Designing an antibody Fv against an HTH marR-type domain-containing protein

Target sequence: MTEDPVDRIVLQWRRERPDLDPSPMGIFGRIYRIARLMGDRMEEVHGAHGLGRGEFDVLATLRRAGEPYTLSPKAITATLMLTSGGMTGRLDRLERAALIVRAPDPDDRRALRVSLTAQGLQVIDEAVAAGLGPQHEALAALPEEDRERLGALLRTLLGELE

Starting Fv, with each chain numbered sequentially (H: marks heavy-chain residues, L: marks light-chain residues, and target residues have no prefix): VH: EVQLVESGGGLVQPGGSLRLSCAASGFNFKYDRMTWVRQAPGKGLEWVSYINISGRLTYYADSVKGRFTISRDNSKNTLYLQMNSLRAEDTAVYYCARDEQYFNVFPLDVWGQGTLVTVSS VL: DIQMTQSPSSLSASVGDRVTITCQASQDIDSELNWYQQKPGKAPKLLIYDASKLHTGVPSRFSGSGSGTDFTFTISSLQPEDIATYYCQQYEVHPRTFGQGTKVEIK

A model of the two together, with the target as the first chain:
């Protein structure tokens, strides 16, 4: 039986404050450490494709939207999964890298739309595929049933906090 | 209790080499990204290098690229900066800093005291 | 790289004065900006994070505001111990770039 660092923290709190139930620290402490470690692995993968976290998140959002891989800046902001940050700066960097283009919306000439270029599509498709490797590897210790159960539990918790 | 302590600075001739160390205590070093920042005498702060948790992703300022190597040994809670082909303009106090962002932790929120590197004949 | 431009490069003010330092980023960084105080011979000390949030233990006379590209750091009533150089620093991307610094002196 192996104790991890989070178990030690919980045990310390049980000793110092026996009047409190520190068991939630066990859950959130592990979520927190997992998010940091996976974030680091994802940074390595995205960095190998020339992408920071913010840039990846924008490209992935456009890619998930389906053909013609086009959204307004507002719609991109509303559907980012991983990051907050300066949207205009991210779009400027991605456009300078020729991974997106910005153009007037054909249905409203005062609005802008953001689209993946062919190069942007290639880069994000490669980065997404590469990023799944470390994720599958991290989950390998869990049987498929447990992965599904964990996903469902995290969905419930996320819904409560949002 | 969170501490970073730099060492390894000193006087070195141009073209020489030094290895700086940064010893971490009071936090779990192997979960934190790290950065080196330097400050030439009477000058501002200049970012030097970054390293991720695993040590496989590194970035360097153009002024040191190809001459400096950042590394880490997570088993020893130690960050390193190998400085080769040193020049007079590398004369500075070198700081290590924690470069993480998560709940209640912000990039470069914890700094060491600095170690002086002087490059002079 | 995102350039950070501070203004002024130095200033001199009396005890009790309101001091204002500005920082401009070359790209939109939302609120991913820190302010540091550095006293001579010492390492930089974090004062303000996330553009406007006061770090633990920092006196309330220090404040920050702004988002996007334009940021302001304020000392509401300058004290003798506030003699230092102040730096802004962005953390939207790597490298984590700094402003050139603002030296604050007492008249």
């Amino acid at each position: 039986m192996t104790e991890d660092p989070v178990d030690r923290i919980v045990l310390q709190w049980r000793r110092e404050r026996p009047d409190l139930d520190p068991s939630p620290m066990g859950i959130f402490g592990r979520i927190y450490r997992i998010a940091r470690l996976m974030g680091d692995r994802m940074e390595e993968v995205h960095g190998a494709h020339g992408l920071g976290r913010g840039e990846f998140d924008v490209l992935a959002t456009l890619r998930r939207a389906g053909e013609p891989y086009t959204l307004s800046p507002k719609a991109i902001t509303a559907t980012l999964m991983l990051t907050s940050g300066g949207m205009t700066g991210r779009l400027d960097r991605l456009e300078r890298a020729a991974l997106i283009v910005r153009a007037p919306d054909p249905d409203d000439r005062r609005a802008l739309r953001v689209s993946l270029t062919a190069q942007g599509l290639q880069v994000i498709d490669e980065a997404v595929a590469a990023g799944l490797g470390p994720q599958h590897e991290a989950l390998a210790a869990l049987p498929e049933e447990d992965r599904e159960r964990l996903g469902a539990l995290l969905r419930t918790l996320l819904g409560e906090l949002e | 209790e969170v501490q970073l302590v730099e060492s390894g600075g000193g006087l070195v001739q141009p073209g020489g080499s030094l290895r700086l160390s940064c010893a971490a205590s009071g936090f779990n070093f192997k979960y934190d990204r790290m950065t080196w920042v330097r400050q030439a005498p009477g000058k501002g702060l200049e970012w030097v290098s970054y390293i991720n948790i695993s040590g496989r992703l590194t970035y360097y300022a153009d002024s040191v690229k190809g001459r400096f190597t950042i590394s880490r040994d997570n088993s020893k809670n130690t960050l390193y900066l190998q400085m080769n082909s040193l020049r007079a303009e590398d004369t500075a106090v070198y700081y290590c800093a924690r470069d993480e962002q998560y709940f209640n932790v912000f990039p470069l929120d914890v700094w060491g005291q600095g170690t002086l590197v002087t490059v002079s004949s | 790289d995102i350039q950070m431009t501070q203004s002024p490069s130095s200033l001199s003010a009396s005890v009790g004065d309101r001091v204002t330092i500005t920082c401009q980023a070359s790209q939109d960084i939302d609120s991913e900006l820190n302010w540091y105080q550095q006293k001579p011979g010492k390492a930089p000390k974090l004062l303000i994070y996330d553009a406007s949030k006061l770090h633990t233990g920092v006196p309330s006379r220090f404040s920050g505001s702004g988002s996007g590209t334009d940021f302001t750091f304020t000392i509401s009533s300058l004290q003798p111990e506030d003699i230092a150089t102040y730096y802004c620093q962005q953390y939207e991307v790597h490298p984590r770039t700094f402003g050139q610094g603002t030296k604050v002196e007492i008249k």

All structures and binding changes here are computational predictions, and none has been checked by measurement.

1. Is the effect of H:Y31S, H:S54K and L:E92D on affinity positive, negative, or null? Result: negative, by prediction. These replacements remove an aromatic ring from CDR-H1, add a positive charge to CDR-H2 and shorten an acidic side chain in CDR-L3. Neither this candidate nor the starting design can be placed reliably on the target, so there are no contacts to explain the drop. The starting design remains the incumbent.

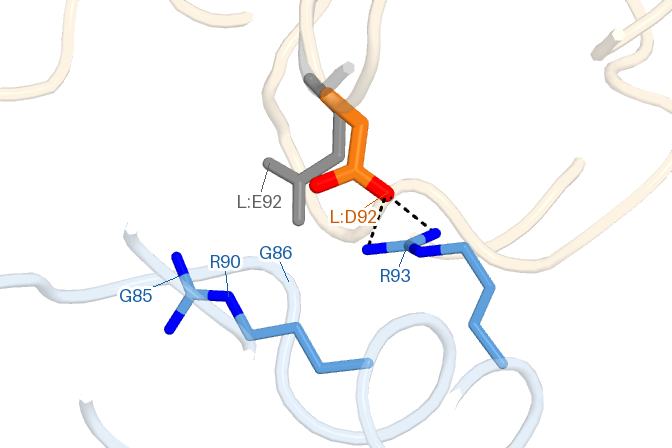
L:E92D beside Gly85, Gly86, Arg90 and Arg93, with the old side chain in gray, the new one in orange and target residues in blue. Here and below, any dashes link polar atoms that lie close in one sampled model; some don't hold up in repeat predictions, and the text doesn't count them.

2. Is the variant with H:S54R, H:Y102F and H:F106Y worth pursuing for binding? Result: yes, it is predicted to bind better. The Fv now settles into a defined position. In CDR-H2, H:Arg54 forms a salt bridge with Glu44 and hydrogen bonds to Asp40 through its backbone. It also lies against Arg41, despite their shared charge. In CDR-H3, H:Phe102 rests on Tyr32 and Arg36, while H:Tyr106 makes no lasting contact. Arginine plausibly suits this acidic stretch of helix, but the credit cannot be divided. All three replacements carry forward.

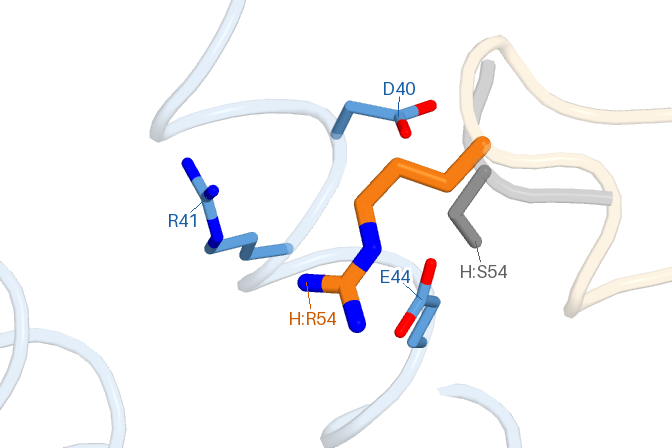
H:S54R with Asp40, Arg41 and Glu44.

3. Can I order H:L57N with L:D28H without worrying about losing binding? Result: no, predicted binding drops. In the incumbent, H:Leu57 of CDR-H2 leans on Glu43 and Glu44, and L:Asp28 of CDR-L1 sits against Gly86 and Thr88, hydrogen bonding to the latter's side chain and backbone. Asparagine offers less nonpolar surface than leucine, and histidine is a poor mimic of a small carboxylate. Either could matter, but the candidate's placement is too uncertain to tell. The incumbent stays.

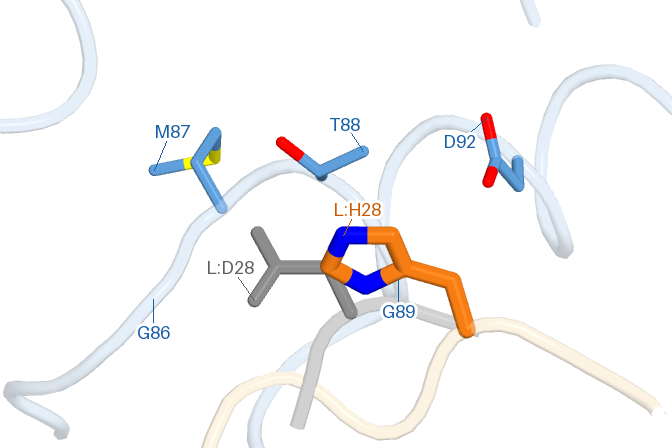
L:D28H with Gly86, Met87, Thr88, Gly89 and Asp92.

4. Is the effect of L:E92L on affinity positive, negative, or null? Result: the computed effect is negative. L:Glu92 forms salt bridges with Arg90 and Arg93, accepts a hydrogen bond from the Gly86 backbone and touches Gly85. Leucine can supply neither the charge nor the hydrogen bond, and the model no longer finds a dependable binding mode. Since this replacement comes alone, it is good evidence that the basic patch favors an acidic partner. Glutamate is kept.

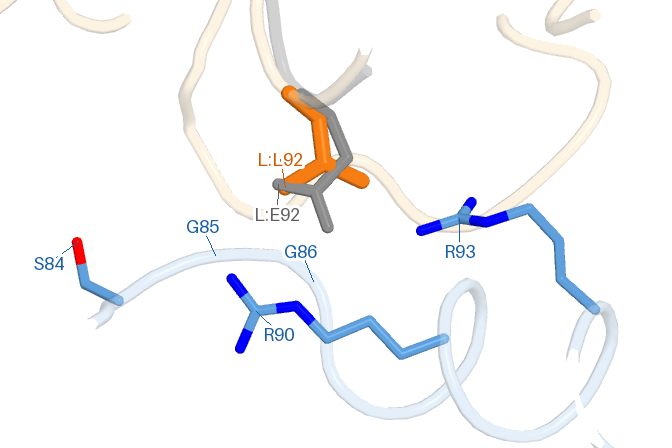
L:E92L laid onto the earlier design's pose, with Ser84, Gly85, Gly86, Arg90 and Arg93.

5. Is the H:I53M variant worth pursuing for binding? Result: yes, modelled binding improves. H:Ile53 in CDR-H2 rests against Asp40 and hydrogen bonds to it through the backbone. Methionine preserves that arrangement and also reaches Arg36, probably because its side chain is longer and unbranched. Nearby, H:Arg33 gains a salt bridge with Asp40, although H:Arg54 stops packing against Glu44. This candidate becomes the incumbent.

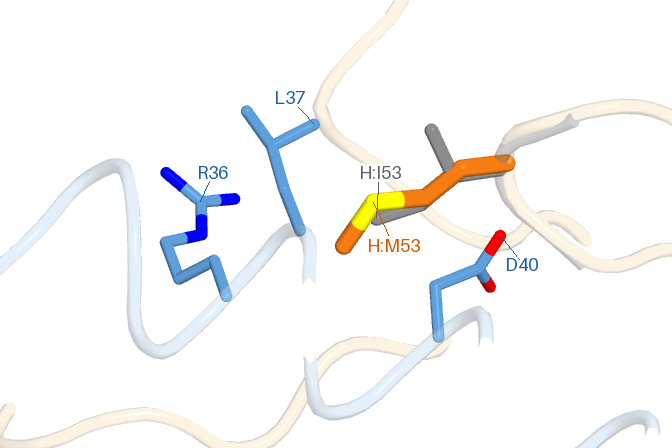
H:I53M with Arg36, Leu37 and Asp40.

6. Can I order H:Y59R, L:D28S and L:D30E without worrying about losing binding? Result: no, binding is expected to fall. Beforehand, H:Tyr59 of CDR-H2 only grazes Gly47, while in CDR-L1, L:Asp28 lies against Gly86 and Thr88 and L:Asp30 against Gly85. The candidate cannot be positioned with any certainty. Shrinking L:Asp28 may cost contact, or a longer side chain at L:30 may crowd the target's loop, but neither idea is tested separately. None of these replacements is kept.

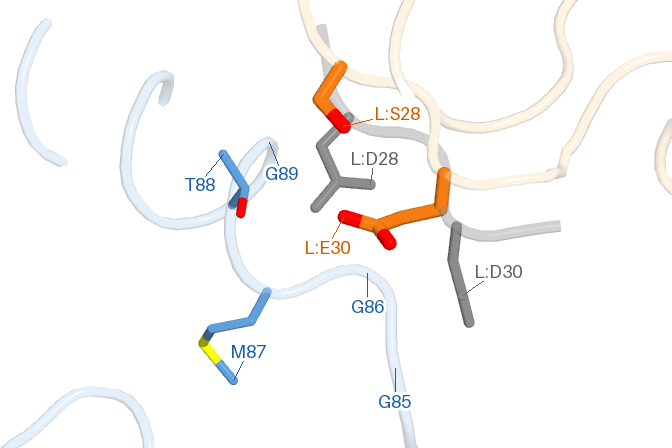
L:D28S and L:D30E with Gly85, Gly86, Met87, Thr88 and Gly89.

7. Is the effect of H:Y50R with L:D30G on affinity positive, negative, or null? Result: positive, in the model. At H:50 in CDR-H2, tyrosine's hydrogen bond and packing with Glu43 give way to a salt bridge. At L:30, glycine merely brushes the Ser84 to Gly86 loop, where aspartate pressed against Gly85.

Around them, H:Asn52 and H:Arg54 gain packing with Glu44, and the H:Gln101 backbone bonds to Arg36. In exchange, H:Arg54 loses its backbone bond to Asp40, H:Phe102 leaves Tyr32, and L:Gln27 stops resting on Arg93. Better charge pairing or more room by the loop could explain the gain. Both replacements join the incumbent.

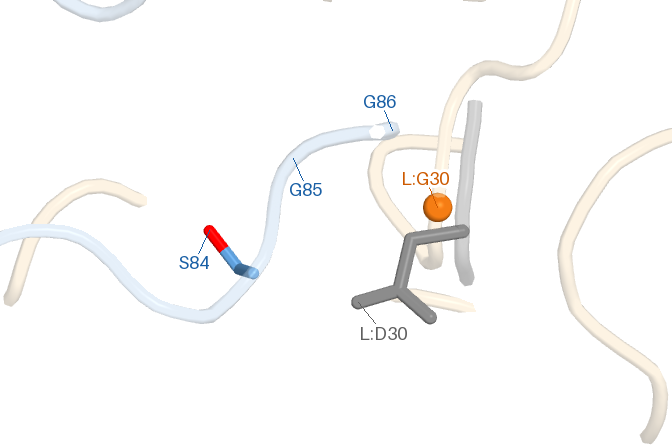
L:D30G with Ser84, Gly85 and Gly86.

8. Is the H:D32Y variant worth pursuing for binding? Result: not for binding, which is predicted to stay about the same. H:Asp32 in CDR-H1 forms a salt bridge with Arg36, whereas tyrosine hardly reaches it. Meanwhile, H:Arg54 trades packing on Glu44 for its backbone bond to Asp40, and L:Glu32 gains a hydrogen bond to the Gly85 backbone. The salt bridge may contribute little, or these shifts may offset its loss. The incumbent is unchanged.

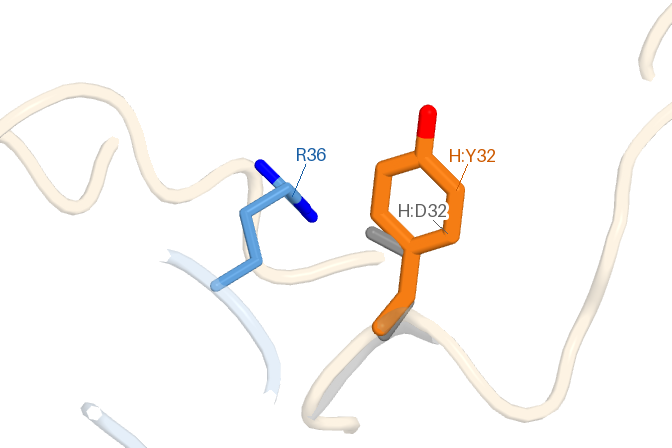
H:D32Y with Arg36.

9. Can I order H:P107W without worrying about losing binding? Result: yes, predicted binding improves. Neither proline nor tryptophan at this CDR-H3 position stays in contact with the target. The H:Gln101 backbone switches its hydrogen bond from Arg36 to Tyr32, and H:Arg33 comes close to the like-charged Arg36. These contacts do not account for the gain, though swapping a rigid proline for a large aromatic may reshape or support the loop. Tryptophan carries forward.

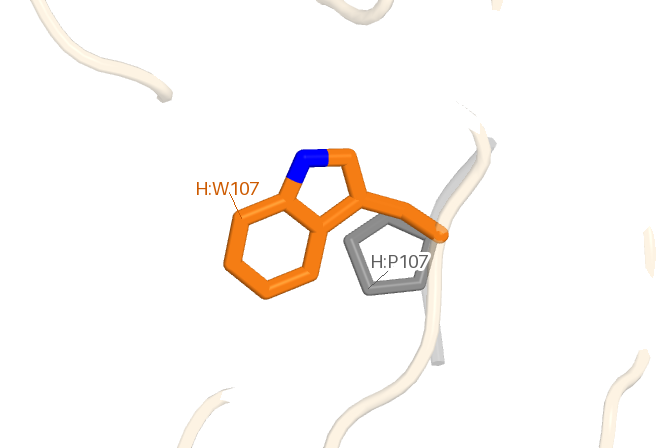
H:P107W, with no target residue close enough to draw.

10. Is the effect of H:M53H on affinity positive, negative, or null? Result: strongly negative, by prediction. Histidine touches Leu37 and Asp40 and hydrogen bonds to Asp40, but it gives up methionine's contact with Arg36 and the backbone bond to Asp40. Its neighbor H:Asn52 also loses both its hydrogen bond and its packing with Asp40. H:Tyr59 now bonds to Glu43 and H:Phe102 returns to Tyr32, evidently without compensating. A stiff, polar ring seems to disturb the fit of CDR-H2, and methionine stays.

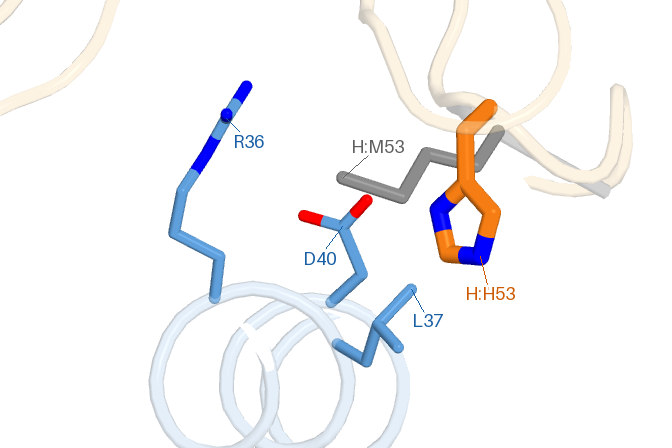
H:M53H with Arg36, Leu37 and Asp40.

11. Is the variant with H:Y31T, H:D32Y and L:P95L worth pursuing for binding? Result: yes, it is expected to bind better. H:Thr31 retains tyrosine's backbone bond to Arg36 and its packing on Leu37, so the ring appears dispensable. H:Tyr32 again forfeits the Arg36 salt bridge, and L:95 in CDR-L3 has no persistent target contact before or after.

The gains appear elsewhere: H:Phe103 settles on Tyr32, the H:Asn104 backbone bonds to Arg53, and L:Glu92 bonds to the Gly86 backbone. H:Arg33 also moves clear of Arg36. H:D32Y alone was roughly neutral in an earlier incumbent, but that does not establish which replacement helps here. All three are kept.

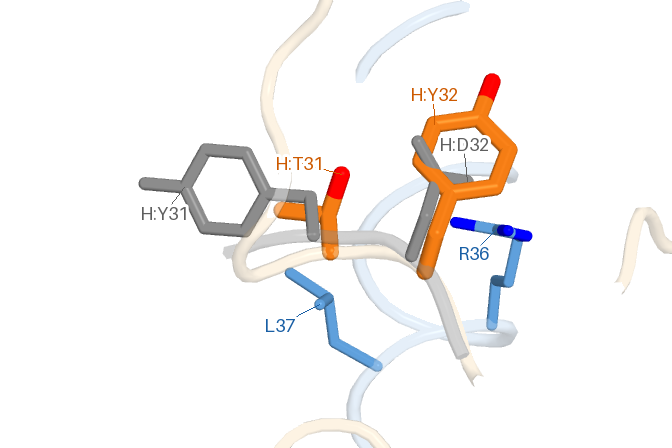
H:Y31T and H:D32Y with Arg36 and Leu37.

12. Can I order H:R33Y with H:M53L without worrying about losing binding? Result: no, modelled binding drops sharply. H:Arg33 in CDR-H1 forms salt bridges with Asp40 and Glu43, while tyrosine only touches and hydrogen bonds to Asp40. H:Leu53 still meets Asp40 but loses the backbone bond and the reach to Arg36. Packing also disappears between H:Thr31 and Leu37, H:Arg54 and Glu44, and H:Phe103 and Tyr32. New contacts from H:Gln101, H:Phe102 and L:Glu92 apparently fall short of making up for this. Either replacement could be responsible, and the incumbent stands.

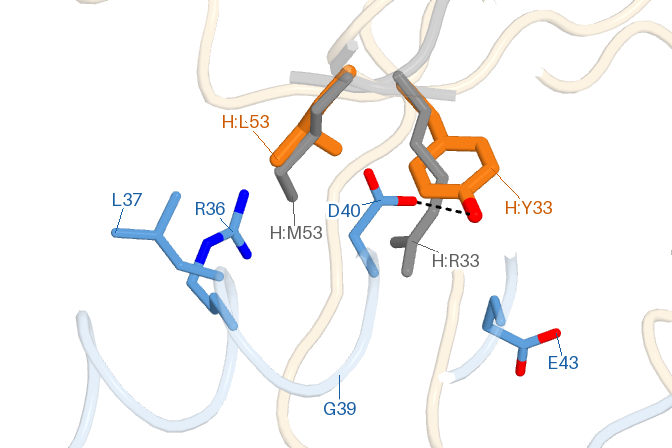
H:R33Y and H:M53L with Arg36, Leu37, Gly39, Asp40 and Glu43.

13. Is the effect of H:Q101R with L:I29T on affinity positive, negative, or null? Result: the computed effect is strongly negative. H:Arg101 in CDR-H3 keeps the backbone bond to Tyr32 but puts a positive charge near Arg53. That target residue loses its hydrogen bond with H:Asn104, its packing with H:Tyr106 and its salt bridge with L:Glu32. H:Leu57 and L:Glu92 pick up contacts with Gly47 and Gly85, respectively. Repulsion is a plausible cause, since L:29 in CDR-L1 only skims the Ser84 to Gly86 loop either way, but an indirect effect of threonine cannot be excluded. Neither replacement is kept.

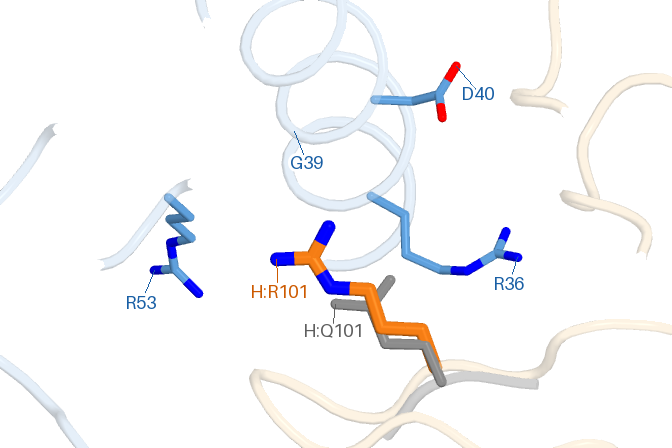
H:Q101R with Arg36, Gly39, Asp40 and Arg53.

14. Is the L:Q27T variant worth pursuing for binding? Result: not for binding, as predicted affinity is about the same. L:Gln27 in CDR-L1 hydrogen bonds to Arg93, while the shorter threonine makes only glancing contact with Gly89, Asp92 and Arg93. That hydrogen bond seems to add little, and the incumbent keeps its glutamine.

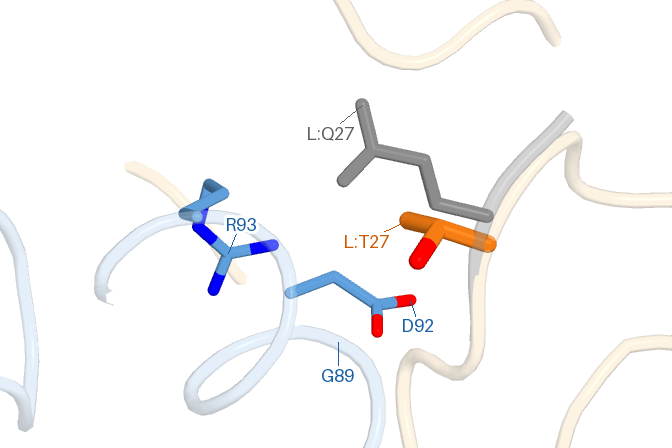
L:Q27T with Gly89, Asp92 and Arg93.

Candidate 11 is the best design overall, with a confidently modelled interface and far better predicted binding than the start. It carries H:Y31T, H:D32Y, H:Y50R, H:I53M, H:S54R, H:Y102F, H:F106Y, H:P107W, L:D30G and L:P95L.

Final design: VH: EVQLVESGGGLVQPGGSLRLSCAASGFNFKTYRMTWVRQAPGKGLEWVSRINMRGRLTYYADSVKGRFTISRDNSKNTLYLQMNSLRAEDTAVYYCARDEQFFNVYWLDVWGQGTLVTVSS VL: DIQMTQSPSSLSASVGDRVTITCQASQDIGSELNWYQQKPGKAPKLLIYDASKLHTGVPSRFSGSGSGTDFTFTISSLQPEDIATYYCQQYEVHLRTFGQGTKVEIK

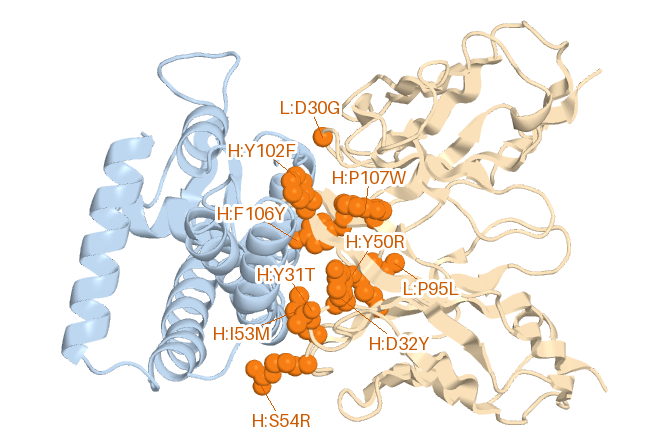
The whole final complex, with the target in pale blue, the binder in pale orange and side chains that differ from the start as orange spheres.

What does this target want from a binder? Along the acidic helix face of Asp40, Glu43 and Glu44, the predictions favor arginines at H:33 and H:54, supported by hydrogen bonds from H:Asn52 and packing from H:Leu57. At H:53 they favor flexible methionine, which spans Arg36 and Asp40, over isoleucine or histidine. Arg36 finds an acidic partner in H:Glu100, and Tyr32 an aromatic one in H:Phe103.

For the target's other basic residues, the predictions favor glutamates: L:Glu92 for Arg90 and Arg93, and L:Glu32 for Arg53 and Arg90. L:Asp28 fits beside Gly86 and Thr88, and glycine at L:30 leaves room for the neighboring loop. H:32 and L:27 appear more forgiving, and tryptophan at H:107 helps without a steady contact of its own.

The clearest predicted liabilities are histidine at H:53 and leucine in place of L:Glu92. The combined replacements also argue, less directly, against giving up H:Arg33 or L:Asp28, and against bringing a positive charge close to Arg53.